Student: The target is a winged helix-turn-helix transcriptional regulator from Planctomycetota, possibly a single domain: MANDEEITQYNILEKLSDSDRISQRQLSTQLGINVASINFAIKKLTKRGLIKVLGTNPRKIRYILTSKGITEKTQIAYNFLNRNFRFYKAVRKDVESKVQEIPFNGQTRVALYGVTDLMEIAYLVIQDKELDLVAVVDDEMKIRIFGYHVIGLEEISICSPDYLLLTKEPDIAAVKKYVPDSVKIVDIRV

The starting minibinder is: MSEVTKEEYEELLDLAKLLLQYGIENGISEEDNEEQLDFVFDAAFYLKLKLKRRGEEVEYPEDMEEFLDKAEEKYPKAVKYFRKMMKKLSR

Where do they meet?

Tutor: Binder helix 1 lies along target Thr71, Thr74 and Leu81. Helix 2 crosses the target's aromatic Tyr78, Phe85 and Tyr88 and reaches its acidic Asp117 and Glu120. Helix 4 covers target Tyr123, Leu124, Gln127 and Asp128. However plausible, all structures and binding effects here are computed, not measured.

Student: What is the expected effect of D42P/Y46S/L89I in the first round?

Tutor: Binding is expected to diminish sharply, with no reliable placement on the target. Binder Asp42 normally forms a salt bridge with target Arg92, while the Tyr46 ring touches target Tyr88, Ile121 and Leu124. Proline removes the charge and may distort helix 2, and serine leaves little nonpolar surface. The starting design remains the baseline.

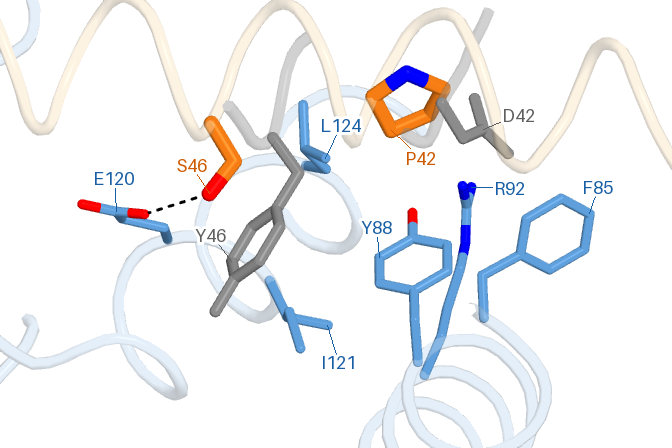
D42P/Y46S near target Tyr88, Arg92 and Leu124, with old side chains gray, new ones orange and target residues blue. In every panel, a dashed line is a polar contact in that particular model; the description keeps to bonds found in a majority of the models.

Student: Is L19R/D42S/L49F a poorer binder than the baseline?

Tutor: Yes, far poorer by prediction, and its position is uncertain. Serine cannot keep the salt bridge to target Arg92. Arginine puts a charge where binder Leu19 meets target Thr74, and phenylalanine reshapes Leu49's contact with target Tyr123, Leu124 and Phe146. Any of these could contribute.

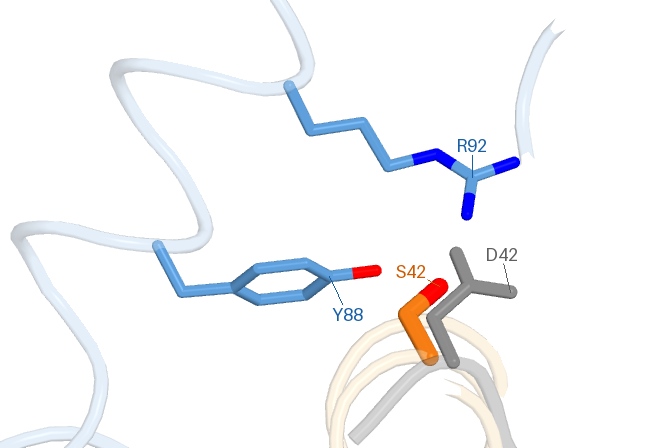
D42S overlaid on the baseline pose, beside target Tyr88 and Arg92.

Student: What would you expect from L19A/Y22A/Y46F/L89I?

Tutor: Expect much weaker binding, with no dependable model of the complex. The alanines trim away helix 1 surface that covers target Thr74 and Thr71, which may loosen that edge. Y46F removes only a hydroxyl and L89I shifts a branch, but neither can be judged separately.

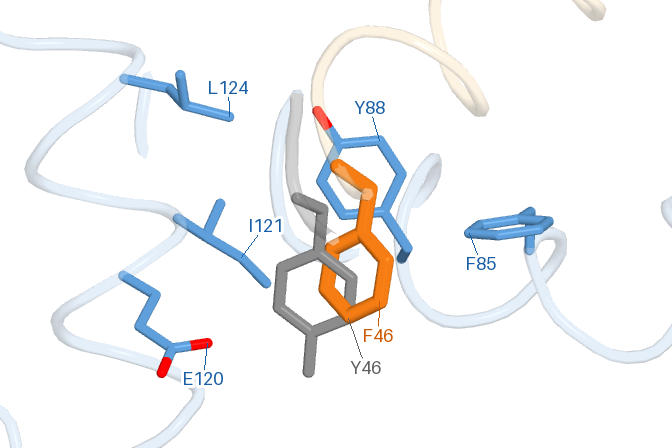
Y46F beside target Phe85, Tyr88, Ile121 and Leu124.

Student: How does L15S/A43M/L49W change binding?

Tutor: It erodes predicted binding severely, leaving the arrangement unresolved. Binder Leu15 sits against target Thr74, Ala77 and Leu81, a largely nonpolar patch that small, polar serine probably covers poorly. Methionine and tryptophan also add bulk along helix 2.

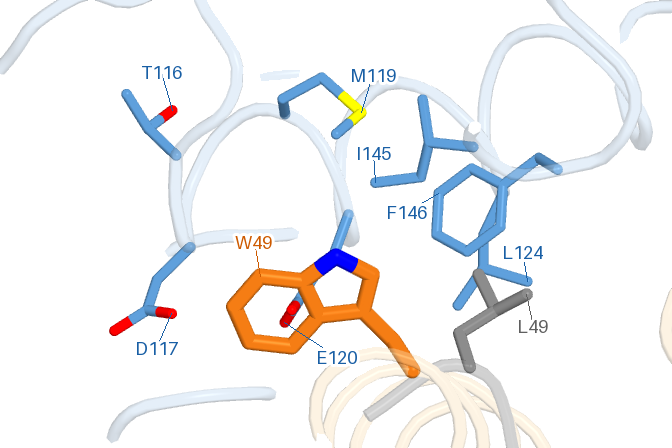
L49W overlaid on the baseline pose, near target Glu120, Leu124, Ile145 and Phe146.

Student: What effect is expected from L19F/L47N/L49M/K50I?

Tutor: Binding is expected to fall steeply, and no convincing complex emerges. Isoleucine cannot replace binder Lys50's salt bridges to target Asp117 and Glu120. Asparagine puts a polar group where Leu47 meets target Phe85. Both are plausible costs, though two other leucines change as well.

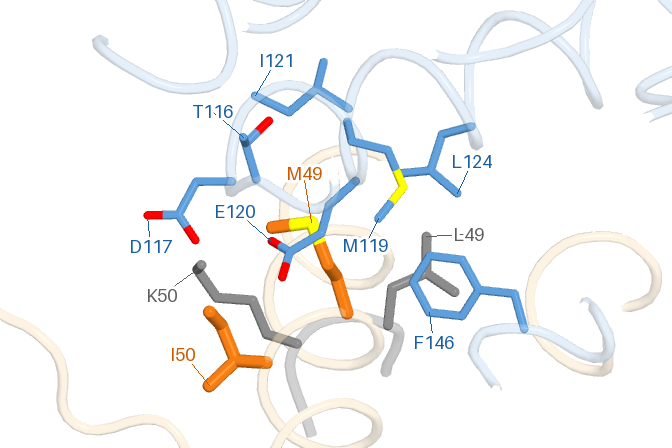
L49M/K50I overlaid on the baseline pose, near target Asp117, Glu120, Leu124 and Phe146.

Student: Is Q21I/L49W/R91S poorer than the baseline?

Tutor: Yes, it is predicted to be far poorer, without a trustworthy docking position. Binder Gln21 has no lasting target contact and Arg91 only grazes target Gln127. Suspicion therefore falls on Trp49, which may be too large for leucine's place among target Tyr123, Leu124 and Phe146.

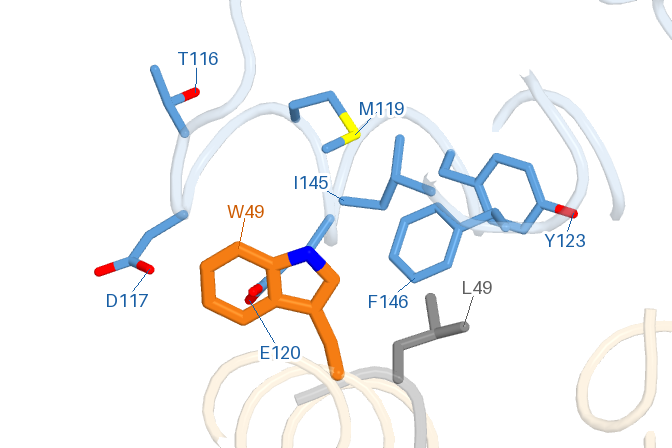
L49W overlaid on the baseline pose, near target Tyr123, Ile145 and Phe146.

Student: What would you expect if L12I/L18Q/Y22R/R53M were applied?

Tutor: Expect stronger binding, probably, and this becomes the baseline. Binder Ile12 keeps target Leu81 and adds Phe85, Gln18 touches target Thr74 instead of Lys73, and Arg22 stays against target Thr71. Met53 gives up arginine's salt bridges and backbone hydrogen bonds, lying against target Glu120, Ile145 and Phe146. Added nonpolar contact may compensate, but no single mutation can take the credit.

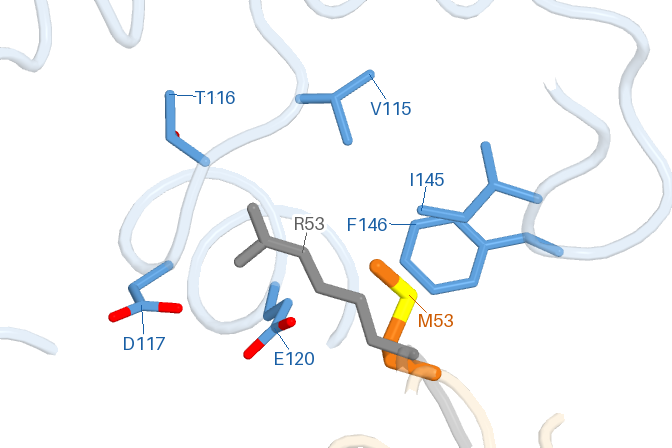
R53M beside target Asp117, Glu120, Ile145 and Phe146.

Student: Briefly, how does S2I/Q36K/L47I change binding?

Tutor: It boosts predicted binding, so all three carry forward. In the binder's opening loop, Ile2 reaches target Phe85, where serine had no steady contact. Lys36 still lies against target Tyr78 and adds a hydrogen bond to target Gln75, while Ile47 keeps touching Phe85. The gain plausibly comes from adding contacts while preserving existing ones.

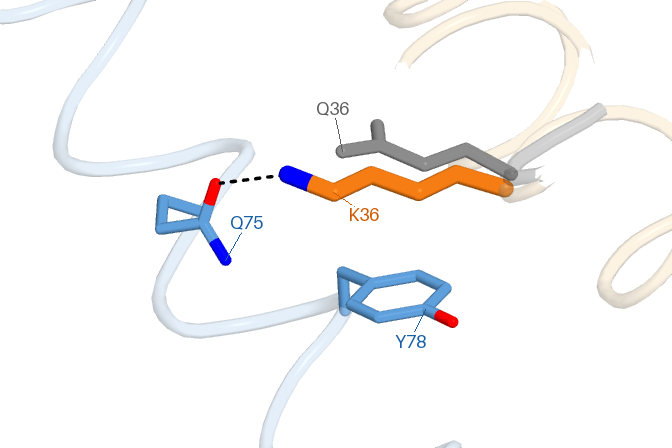
Q36K beside target Gln75 and Tyr78.

Student: What is the expected effect of A43I/Y46F/Y81F?

Tutor: It is expected to have about no effect, so the baseline stays. Binder Ile43 adds target Tyr88 and Phe46 adds target Phe85. However, Phe81 lacks the hydroxyl that bonded to target Arg92, and binder Ile12 and Phe39 lose Phe85. Gains and losses may cancel.

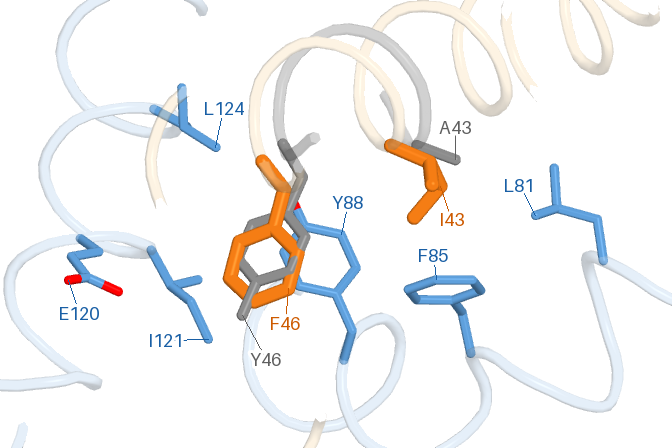
Y46F/A43I among target Leu81, Phe85, Tyr88 and Ile121.

Student: Is I2L/I47Y/K50R/Y81W a poorer binder than the baseline?

Tutor: Yes, poorer in the prediction. Binder Leu2 loses target Phe85, although Tyr47 still touches it. Arg50 keeps both salt bridges but no longer nestles against target Glu120. Trp81 swaps a hydrogen bond to target Arg92 for one to Asp128. Similar chemistry apparently does not guarantee a similar fit.

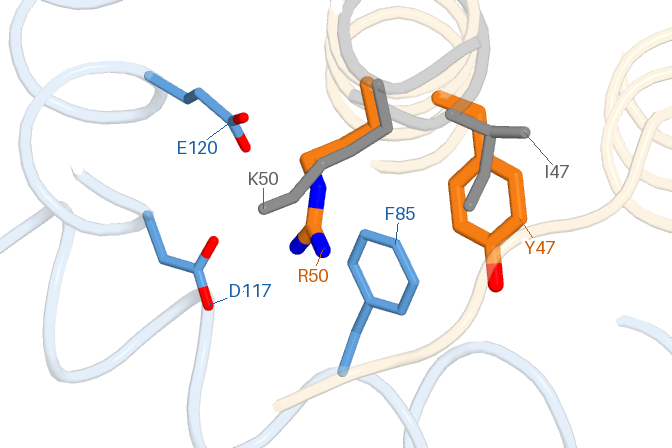
K50R/I47Y near target Phe85, Asp117 and Glu120.

Student: And if I2S/K36L/A43I/K88R were applied?

Tutor: Expect much weaker binding, with no credible placement. Serine removes the side chain with which binder Ile2 reaches target Phe85, and Leu36 cannot hydrogen-bond to target Gln75. Losing these recent gains may matter, but the start docks without them, so the explanation is incomplete.

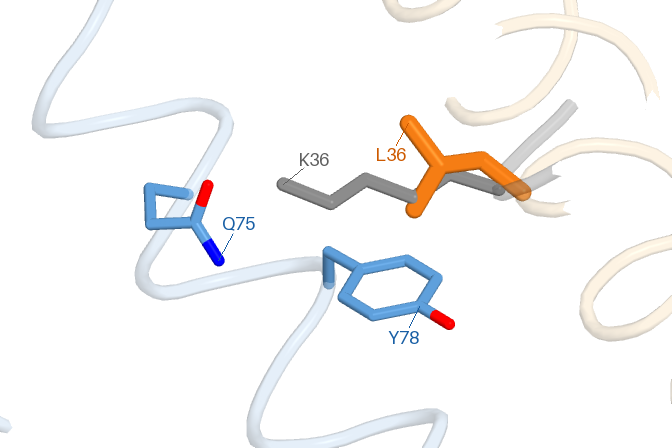
K36L overlaid on the baseline pose, beside target Gln75 and Tyr78.

Student: What does D42Y/A43P/Y46R do to binding?

Tutor: It greatly erodes predicted binding, and the pose is unreliable. Tyrosine removes the charge paired with target Arg92, proline may kink helix 2, and arginine brings a charge toward the target's nonpolar Ile121 and Leu124. Each could disturb the middle of the interface.

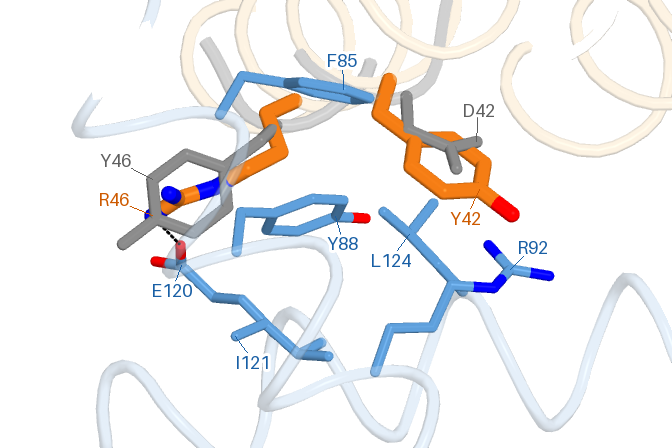
Y46R/D42Y near target Tyr88, Arg92, Ile121 and Leu124.

Student: What effect is expected from F39A/Y46M/K84V?

Tutor: Binding is expected to diminish greatly, with no settled complex. Binder Phe39 spans target Tyr78, Leu81, Asn82, Phe85 and Lys89, which alanine could hardly do. Met46 lacks a ring, and valine removes Lys84's salt bridges to target Asp128 and Glu130. Several anchors probably weaken together.

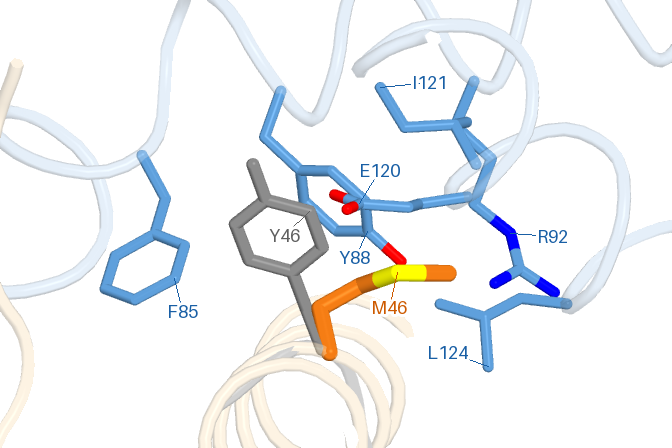
Y46M overlaid on the baseline pose, near target Tyr88, Ile121 and Leu124.

Student: Is A43I/Y46F/M53R poorer than the baseline?

Tutor: No, it is predicted to bind better and becomes the baseline. Binder Ile43 contacts target Leu81, Phe85 and Tyr88. Phe46 leaves target Leu124 but gains Phe85 and Phe87. Arg53 restores salt bridges to target Asp117 and Glu120 and hydrogen bonds to the backbone of Val115 and Thr116. The same A43I/Y46F pair was neutral alongside Y81F, so restoring Arg53, keeping Tyr81, or both may make the difference.

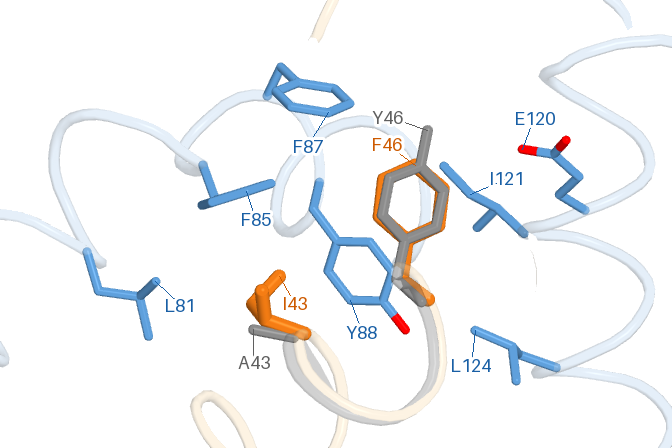
Y46F/A43I among target Leu81, Phe85, Phe87 and Tyr88.

Student: What would you expect from R22K/E25N/Y81I?

Tutor: Expect weaker binding, likely. Binder Arg22 lies across target Ile70, Thr71 and Thr74 and hydrogen-bonds to Thr71, whereas lysine only brushes Thr71. Asn25 loses a faint contact with target Ser67, and Ile81 loses tyrosine's contact with target Asp128. Both flanks seem to loosen.

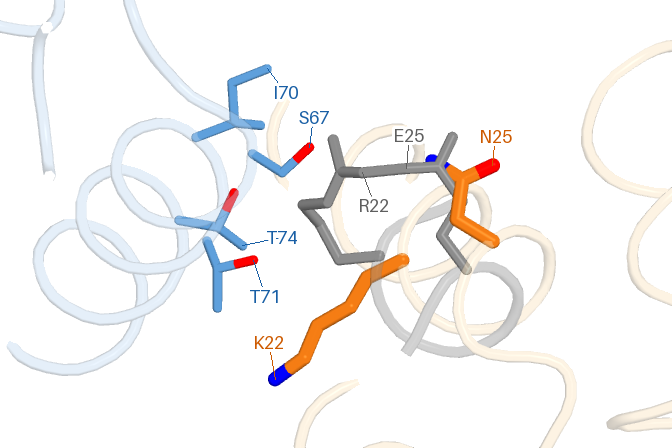
R22K/E25N near target Ser67, Ile70, Thr71 and Thr74.

Student: How does E8D/L15F/E35Q/K88L change binding?

Tutor: It erodes predicted binding. Binder Phe15 adds target Thr74 and Tyr78, but Leu19 and Asn26 lose their contacts, perhaps because the ring displaces helix 1. Neutral Gln35 forfeits the salt bridge to target Lys89. Asp8 loses a marginal contact, while Leu88 still touches target Gln127.

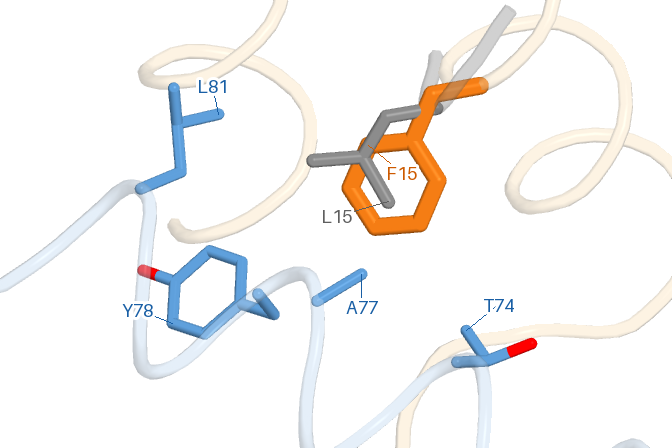
L15F among target Thr74, Ala77, Tyr78 and Leu81.

Student: What is the expected effect of L19E/N26Y/K50A/L89H?

Tutor: Binding is expected to diminish sharply. Binder Glu19 scarcely reaches target Thr74, and Tyr26 trades a hydrogen bond to target Thr71 for contact with Ser67. Ala50 loses the salt bridges to target Asp117 and Glu120. His89 still meets target Tyr123 and Leu124, so the other losses offer a likelier explanation.

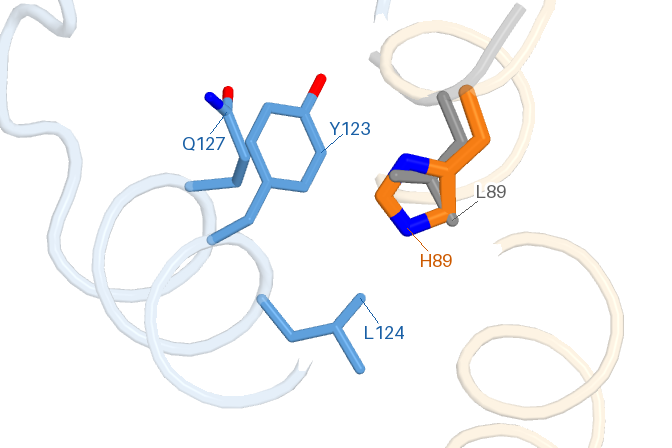
L89H beside target Tyr123, Leu124 and Gln127.

Student: Is L19K/R22Y/F45Y/K88L a poorer binder than the baseline?

Tutor: Yes, far poorer by prediction, with its placement in doubt. Lys19 brings charge to leucine's spot against target Thr74, Tyr22 replaces the arginine bonded to target Thr71, and Tyr45 adds a hydroxyl near target Leu124. The start docks with Tyr22, so that residue alone is an unlikely explanation.

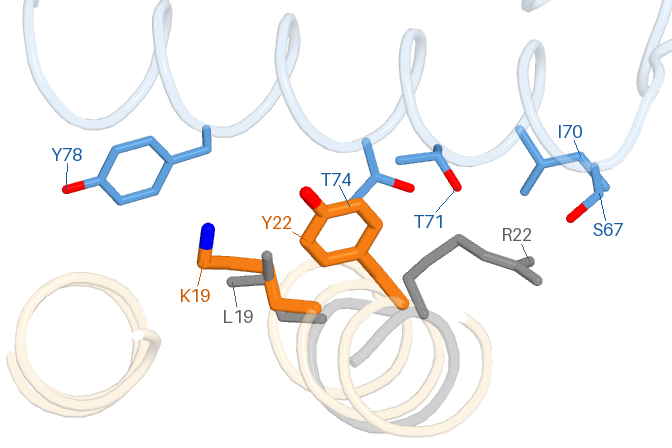
R22Y/L19K overlaid on the baseline pose, near target Ile70, Thr71 and Thr74.

Student: Which design is best overall?

Tutor: The one from round 14, which has a confidently modelled interface and is predicted to bind far better than the start. It carries S2I/L12I/L18Q/Y22R/Q36K/A43I/Y46F/L47I: MIEVTKEEYEEILDLAKQLLQRGIENGISEEDNEEKLDFVFDIAFFIKLKLKRRGEEVEYPEDMEEFLDKAEEKYPKAVKYFRKMMKKLSR

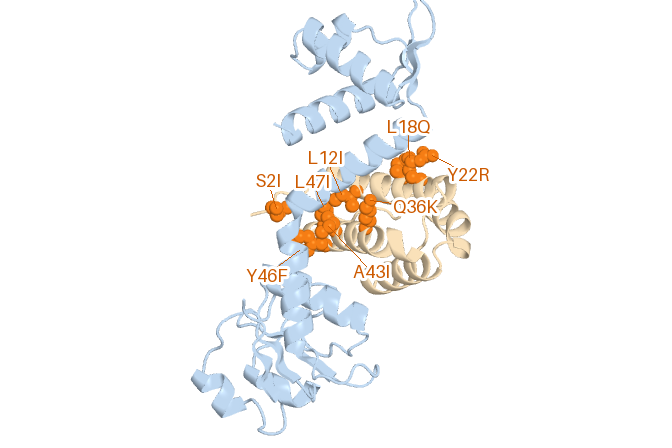
The final complex, with the target pale blue, the binder pale orange and side chains that differ from the start as orange spheres.

Student: What does this target want from a binder?

Tutor: The predictions favor a nonpolar center, with binder Phe39, Ile43 and Phe46 covering the target's Leu81, Phe85 and Tyr88, and Ile2 reaching its Phe85 and Phe87. They favor leucines at binder positions 15, 19, 49 and 89, and Tyr81 against target Asp128.

Around that center, they favor complementary charges: binder Glu35 and Asp42 for target Lys89 and Arg92, Lys50 and Arg53 for target Asp117 and Glu120, and Lys84 for target Asp128 and Glu130. Methionine at 53 also appears in improved designs. Binder Arg22 and Asn26 supply hydrogen bonds to target Thr71, and Lys36 to target Gln75.

They disfavor proline in helix 2, charge at 19, bulky rings at 49, small or charged residues at 46, and losing the charge at 42 or 50. Since every round combines mutations, these preferences for individual positions remain inferences.